The starting design was a 117-residue nanobody (VHH), modelled with its CDR2, CDR3 and neighbouring framework lying against loops and strands of the target, a type II toxin-antitoxin system RelE/ParE family toxin from Mobiluncus mulieris. All structures and binding effects here came from computation rather than experiment.

Target sequence: MIWKTKYTGEAYKQLRKMDKTAARRVESYVNELSSLNDPRQRGKALTGVFGGLWRYQVGDYRVICKIIDGELTVIVIRIAHRSRAYRE

Starting binder: QLQLVESGGGLVQAGGSMRLSCAASGSFDDGSMGWHRQAPGKQRELVAAILLDLTYYDDSVKGRFTISRDNTKNTVYLQMNSLKVEDTAVYYCAREARENGKLVTYWGQGTQVTVSS

A model of the two together, with the target as the first chain:
Amino acid sequence: MIWKTKYTGEAYKQLRKMDKTAARRVESYVNELSSLNDPRQRGKALTGVFGGLWRYQVGDYRVICKIIDGELTVIVIRIAHRSRAYRE
Amino acid sequence: QLQLVESGGGLVQAGGSMRLSCAASGSFDDGSMGWHRQAPGKQRELVAAILLDLTYYDDSVKGRFTISRDNTKNTVYLQMNSLKVEDTAVYYCAREARENGKLVTYWGQGTQVTVSS
């Protein structure tokens, strides 16, 4: 099954601000999701305030996504460094 | 004890506007707040959220709804414009607070929004 991957404008802006090596790792990771039967085979569901979204850990970064099954699409909506007080 | 006080729901005609408010007592995490809704017969869904510096909107409300906050009043708002019958739902405020070093999510009791044609 082939999933489409997309970035919101905000996620793309964050990607451009990141260290280039880290940004390439994030992009590569997201591209690999397209070949999974279900992108939820990796990562972890968010709960609480952001319930319904999905997150992945890529090095020191968290990648937050919306997964749309009916469109077979993973949308990256935010990329954040885990040192910004995300301790899970 | 931390509490959330929701206000602003009610009946509105399609095309109209409404603002929901969620005032908090006590200290909540600045970067983590949001609104969910649950329409009859459907699962609760995320409508809008503030995650650190970034706002998120569901595609069905993008361009019509605006989430904002007033830190001086410790209040989160959801401004809803160009309302549609499909926006009819119970709306829930969600906010995070730190308890014993862990983030805990608090929910409002919900406020009904009914959009009539």
């Amino acid at each position: 099954m082939i999933w489409k991957t997309k970035y919101t404008g905000e996620a793309y802006k964050q990607l451009r601000k990141m260290d280039k090596t880290a940004a390439r790792r994030v992009e590569s990771y997201v591209n690999e999701l397209s070949s999974l039967n279900d992108p939820r085979q990796r990562g972890k569901a968010l709960t609480g305030v952001f319930g319904g979204l999905w997150r992945y850990q890529v090095g020191d970064y968290r990648v937050i996504c919306k997964i749309i099954d009916g469109e077979l699409t993973v949308i990256v909506i935010r990329i954040a460094h885990r040192s910004r007080a995300y301790r899970e | 004890q931390l509490q959330l006080v929701e206000s602003g729901g009610g009946l509105v005609q399609a095309g109209g506007s409404m603002r929901l408010s969620c005032a908090a007592s006590g200290s909540f995490d600045d970067g983590s707040m949001g609104w969910h809704r649950q329409a009859p017969g459907k699962q609760r869904e995320l409508v809008a959220a503030i995650l650190l510096d970034l706002t998120y909107y569901d595609d069905s409300v993008k361009g019509r709804f605006t989430i904002s906050r007033d830190n001086t009043k410790n209040t989160v708002y959801l401004q809803m414009n160009s309302l549609k019958v499909e926006d009819t739902a119970v709306y829930y405020c969600a906010r995070e607070a730190r308890e014993n070093g862990k983030l805990v999510t608090y929910w409002g009791q919900g406020t009904q929004v009914t959009v009539s044609s």

Numbering runs sequentially along each chain and follows no antibody scheme. Target residues are labelled as such, and all others belong to the binder.

The interface centred on the target loop from G48 to G51. Binder residues S32, L46, A49 and L51 gathered around target F50, while A94 and E96 met target V49, and T105 and W107 covered target G48. Framework H36 hydrogen-bonded to the backbone of target V49 and rested against target G51. CDR2 also reached beyond this loop: Y56 lay on target L53 and I77, L54 on target E10 and R78, and L52 on target Y86, while D58 formed a salt bridge with target K66. Each mutant was compared with its parent sequence, the best design at that point.

The L54K/A94M variant of the binder was predicted to lose affinity. In the parent sequence, L54 in CDR2 had touched target E10 and R78, and A94 in CDR3 had touched target V49, but the mutant could not be placed reliably. Lysine may have been repelled by target R78, or methionine may have crowded the target loop. The two effects could not be separated.

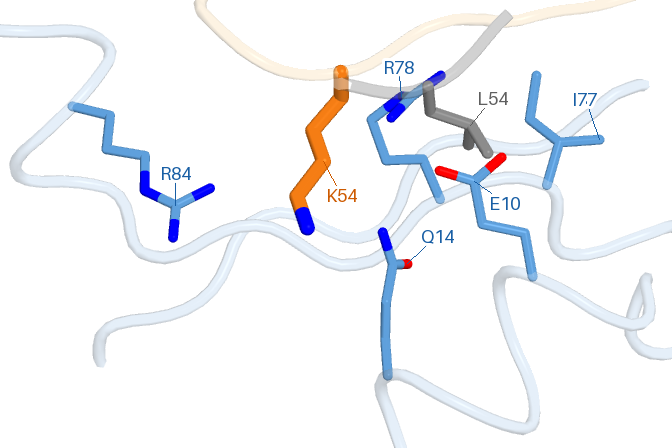
L54K is shown near target E10, Q14 and R78, with the old side chain in gray, the new one in orange and target residues in blue. Here and below, any dashes link polar atoms that lie close in one sampled model; some don't hold up in repeat predictions, and the text doesn't count them.

The binder bearing A49Y was predicted to stick to the target less well than the parent sequence. This CDR2 alanine had sat against target F50, and with tyrosine there was no dependable binding geometry to inspect. The much larger ring may have been hard to accommodate in this particular sequence.

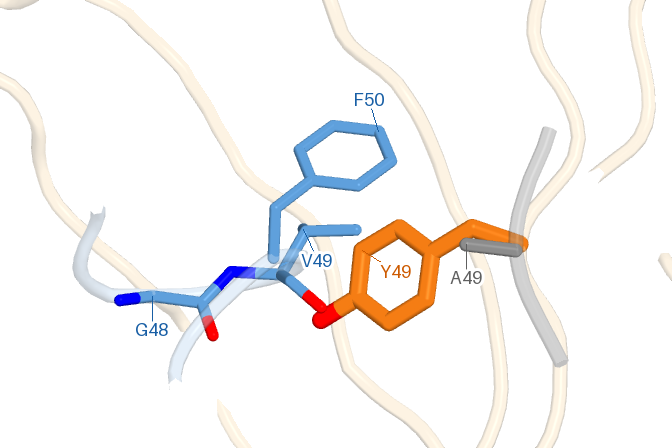
A49Y is shown near target G48, V49 and F50, with the mutant overlaid on the parent's pose.

The binder with I50H was expected to bind far more avidly than the parent sequence. Both isoleucine and histidine at this CDR2 position only grazed target F50, so direct contact explained little. Nearby, however, D53 gained a backbone hydrogen bond to target R78, and L54 came against target F50. Histidine may have acted indirectly, by changing how CDR2 settled. I50H was carried forward.

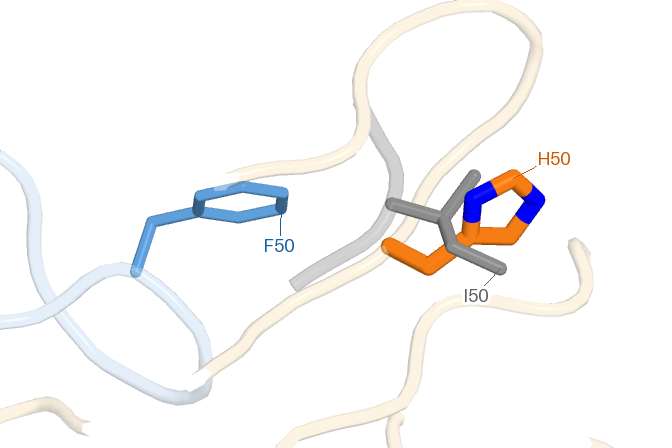
I50H is shown beside target F50.

The mutation E96D left predicted affinity about unchanged. Glutamate in CDR3 had leaned on target V49, whereas aspartate, with the same charge and one methylene fewer, only brushed target G48, V49 and R87. The glutamate's contact seemed to be worth little, and the parent sequence was retained.

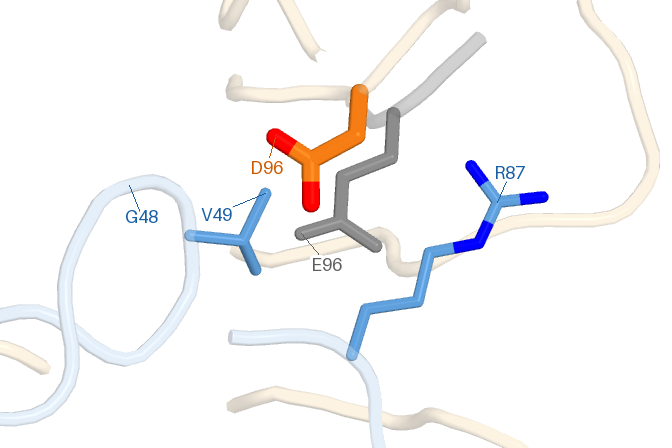
E96D is shown with target G48, V49 and R87.

As a result of L54I, computed affinity decreased. Leucine had contacted target F50 and R78. Isoleucine kept the former but traded the latter for target A80, and H36 lost its contact with target G51. Isoleucine is as large as leucine but branches closer to the backbone, which suggested that shape mattered here as well as hydrophobicity.

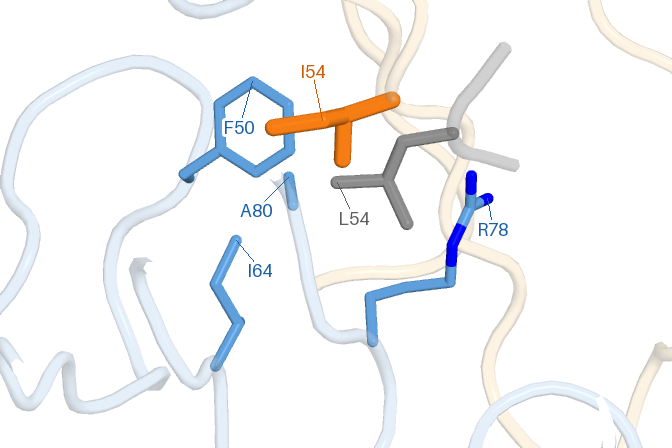
L54I is shown among target F50, I64, R78 and A80.

A94F was predicted to make the nanobody a much looser binder than the parent sequence. Alanine had fitted against target V49, and the phenylalanine mutant had no convincing placement. Together with the earlier mutant containing A94M, this suggested little room for a large side chain at the base of CDR3.

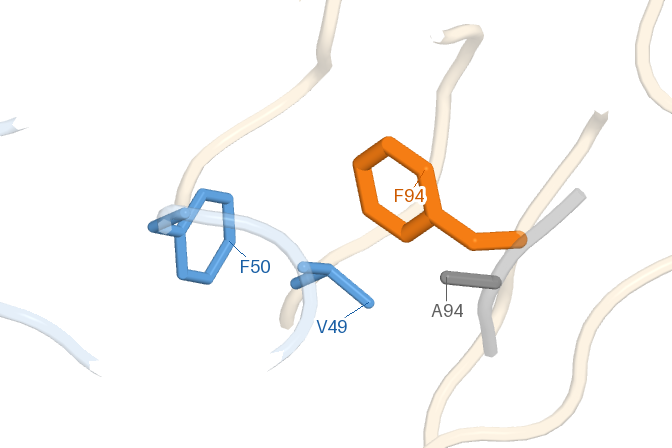
A94F is shown next to target V49 and F50.

The Y56T variant suffered a large loss of predicted affinity. The CDR2 tyrosine had spanned target L53 and I77, and without it the modelled complex became uncertain. A broad aromatic ring suits such an aliphatic patch, and threonine was probably too short to cover it.

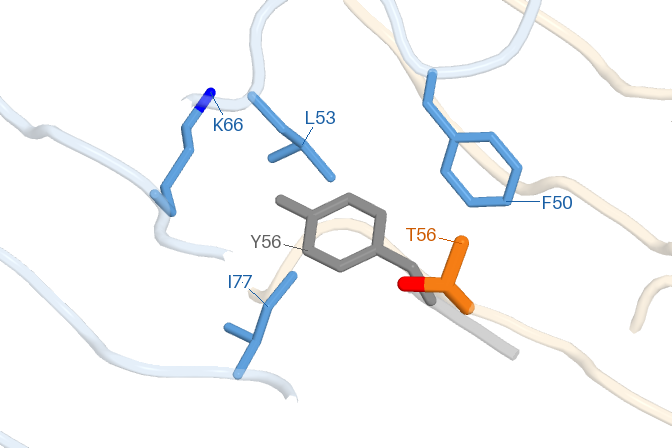
Y56T is shown near target F50, L53, K66 and I77, with the mutant overlaid on the parent's pose.

The binder bearing L54V was expected to hold the target more weakly than the parent sequence. Valine preserved leucine's contact with target R78 but no longer reached target F50. H36 also came away from target G51, and L52 from target Y86. Like isoleucine, valine is beta-branched, and that shape again seemed a poor fit.

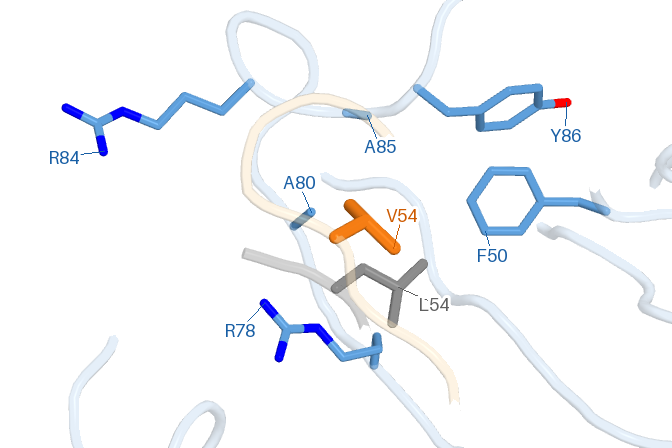
L54V is shown with target F50, R78, A80 and Y86.

The binder with H50I/L54M was predicted to bind less avidly than the parent sequence. The restored isoleucine skimmed target F50 as histidine had, while methionine kept target R78 but lost target F50. The backbone hydrogen bond from D53 to target R78 disappeared, as did the contact of H36 with target G51, and L51 replaced L52 against target Y86. Undoing I50H plausibly contributed, so methionine could not be judged separately.

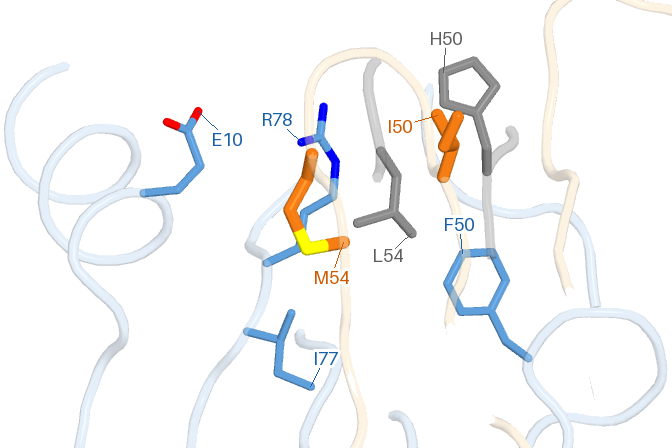
H50I/L54M is shown with target E10, F50, I77 and R78.

The mutation L52I had little effect on computed affinity. Leucine in CDR2 had rested on target Y86, whereas isoleucine made only glancing contact with target A85. L54 picked up target Y86, which may have compensated. The mutation was not kept.

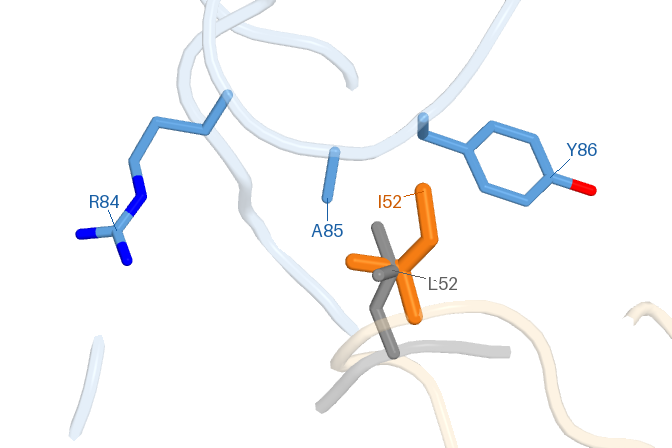
L52I is shown beside target R84, A85 and Y86.

With D29G, predicted affinity held. Neither aspartate nor glycine at this CDR1 position engaged the target consistently. D53 lost its backbone hydrogen bond to target R78 at no evident cost, which cautioned against crediting that bond alone for the benefit of I50H. The parent sequence stayed in place.

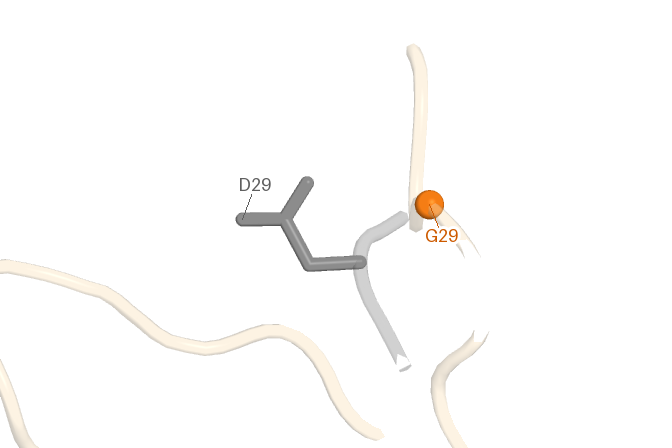
D29G is shown with the parent overlaid on the mutant's pose and no target residue close enough to draw.

T105S was expected to make the binder neither tighter nor looser than the parent sequence. The CDR3 threonine had lain against target G48, and serine, lacking its methyl group, only skirted target G48 and V49. Contacts gained between W107 and target G48 and between L51 and target Y86 may have offset the loss. Threonine was retained.

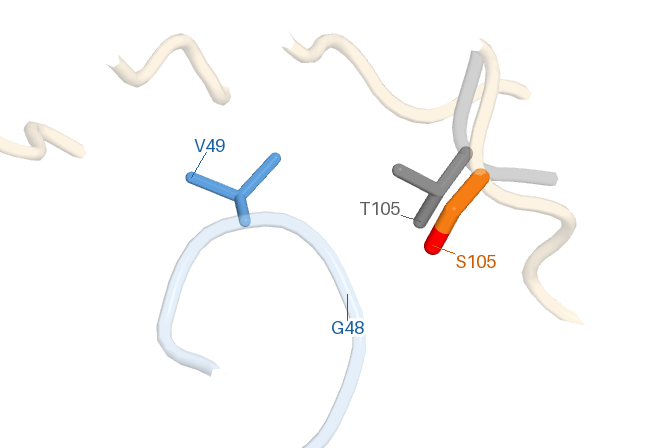
T105S is shown next to target G48 and V49.

The L51H/Y56R variant was predicted to lose a great deal of affinity. L51 had contacted target F50, Y56 had covered target L53 and I77, and the mutant yielded no trustworthy complex. Both mutations put more polar side chains where CDR2 faced hydrophobic surface. Either could have been responsible, although Y56T had already shown position 56 to be sensitive.

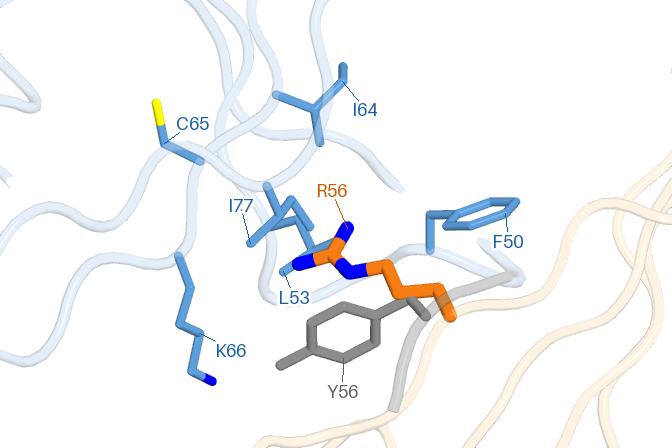
Y56R is shown near target L53, K66 and I77, with the mutant overlaid on the parent's pose.

The binder bearing R98Y was modelled as sticking far worse than the parent sequence. The CDR3 arginine had made only marginal contact with target Y86, yet with tyrosine the binder's position was unresolved. The contacts did not explain so large an effect, though a role for arginine in shaping CDR3 was possible.

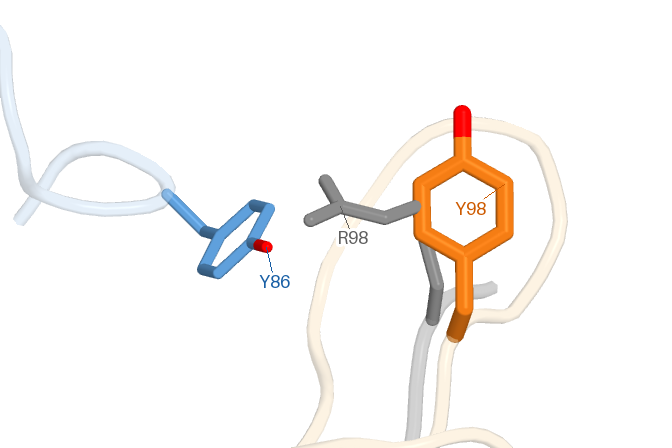
R98Y is shown near target Y86, with the mutant overlaid on the parent's pose.

The binder with L54F was expected to bind more avidly than the parent sequence. Phenylalanine kept leucine's contacts with both target F50 and R78, although D53 lost its backbone hydrogen bond to the latter. A flat ring can lie well against another aromatic residue or an arginine, and it avoids the beta-branching of isoleucine and valine, which may explain the gain. L54F joined I50H in the parent sequence.

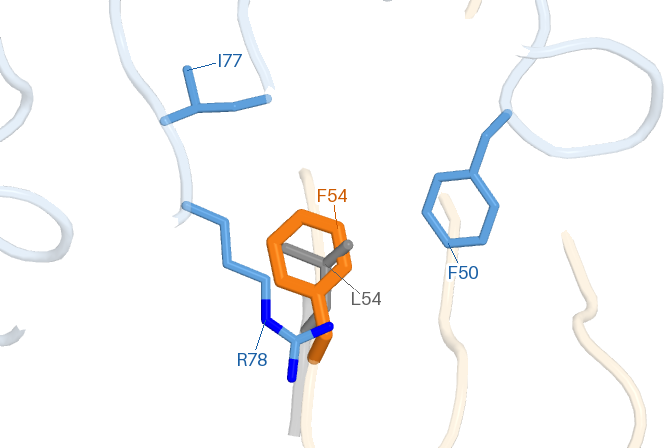
L54F is shown with target F50, I77 and R78.

The mutation D29S kept predicted affinity about where it was. Serine, like aspartate, found no lasting partner on the target, echoing the result with glycine. A hydrogen bond appeared between Y56 and target K66 without a clear benefit, and the mutation was not adopted.

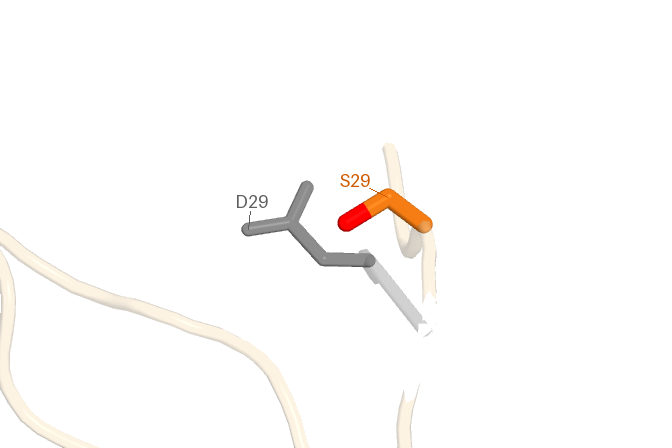
D29S is shown with no target residue near enough to draw.

After L52D, computed affinity held steady. Leucine's contact with target Y86 was lost, and aspartate formed nothing stable in its place. As with L52I, the contact appeared dispensable, even when a charge replaced the hydrophobic side chain. The parent sequence was unchanged.

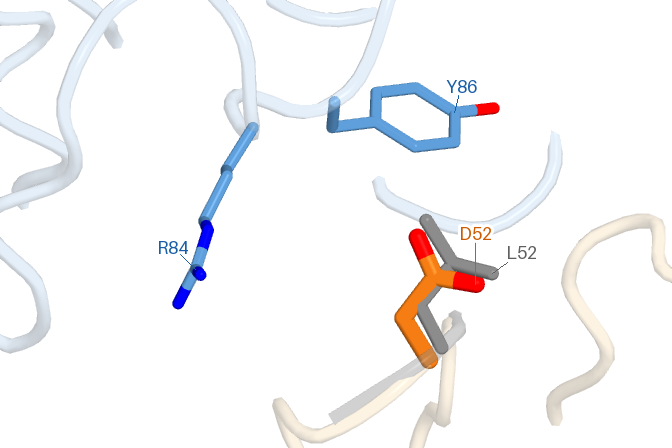
L52D is shown near target R84 and Y86.

A49Y/E96D was predicted to make the nanobody a tighter binder than the parent sequence. Tyrosine kept alanine's contact with target F50 and extended to target L53. Aspartate gave up glutamate's contact with target V49 and settled against target R87 in a salt bridge. Meanwhile L46 and F54 lost contact with target F50, and D53 lost a salt bridge with target R78.

Tried singly in earlier parent sequences, A49Y had been unfavorable and E96D neutral. The mutations may have helped each other, or I50H and L54F may have changed what the interface could accept, so neither could be given the credit alone. Both were carried forward.

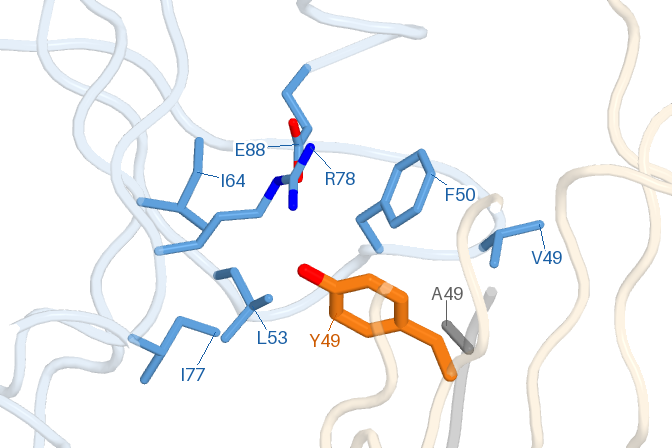
A49Y is shown among target V49, F50, L53 and I77.

The L51W variant showed a steep drop in predicted affinity. Leucine in CDR2 had contacted target F50, Y86 and E88. Tryptophan kept target F50 and Y86, lost target E88 and reached target R78 and A85, while S32 came against target V49 and F50. These contacts did not readily explain the drop, though the bulky indole may have forced a less favorable fit.

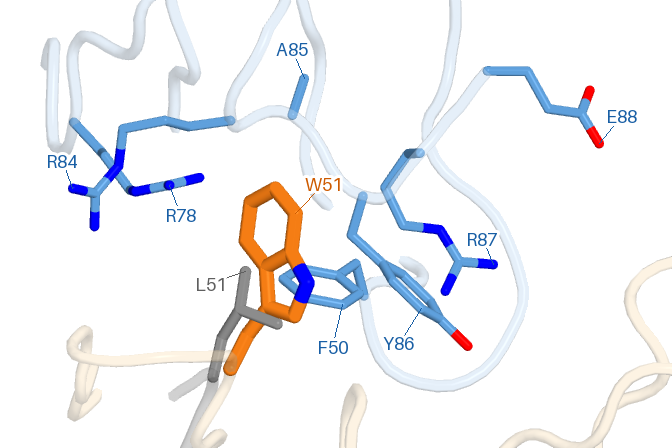
L51W is shown among target F50, R78, A85, Y86 and E88.

The best design overall carried A49Y/I50H/L54F/E96D. It had a confidently modelled interface and was predicted to bind far better than the starting design.

Final binder: QLQLVESGGGLVQAGGSMRLSCAASGSFDDGSMGWHRQAPGKQRELVAYHLLDFTYYDDSVKGRFTISRDNTKNTVYLQMNSLKVEDTAVYYCARDARENGKLVTYWGQGTQVTVSS

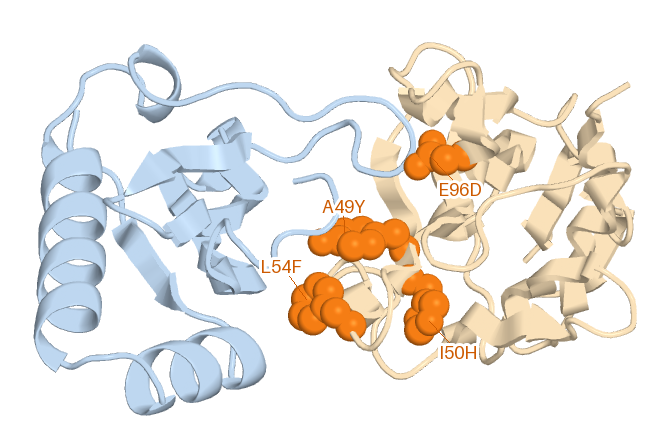
The final complex is shown with the target in pale blue, the binder in pale orange and the side chains that differ from the start as orange spheres.

The predictions favored a binder that covered target F50, L53 and I77 with well-fitted hydrophobic and aromatic side chains. In the final model, that meant Y49 against target F50 and L53, L51 against target F50 and Y86, and Y56 against target I77, with F54 alongside at target E10 and R78. Histidine was strongly preferred to isoleucine at position 50 despite making little direct contact. Acidic side chains met the target's basic ones, with D58 pairing with target K66, and D96 and the previously unengaged D29 with target R87. Y49 and D96 were favored only as a pair, in a binder already carrying H50 and F54. H36, A94, T105 and W107 lined the target loop from G48 to G51, although H36 and W107, like D58, were never varied.

Positions 29, 52 and 105 tolerated the substitutions tried in earlier parent sequences. The predictions argued against beta-branched residues at 54, bulk at 94, tryptophan at 51 and loss of the aromatic ring at 56. They also favored keeping R98 over tyrosine, even though it ended up near the like charge of target R87.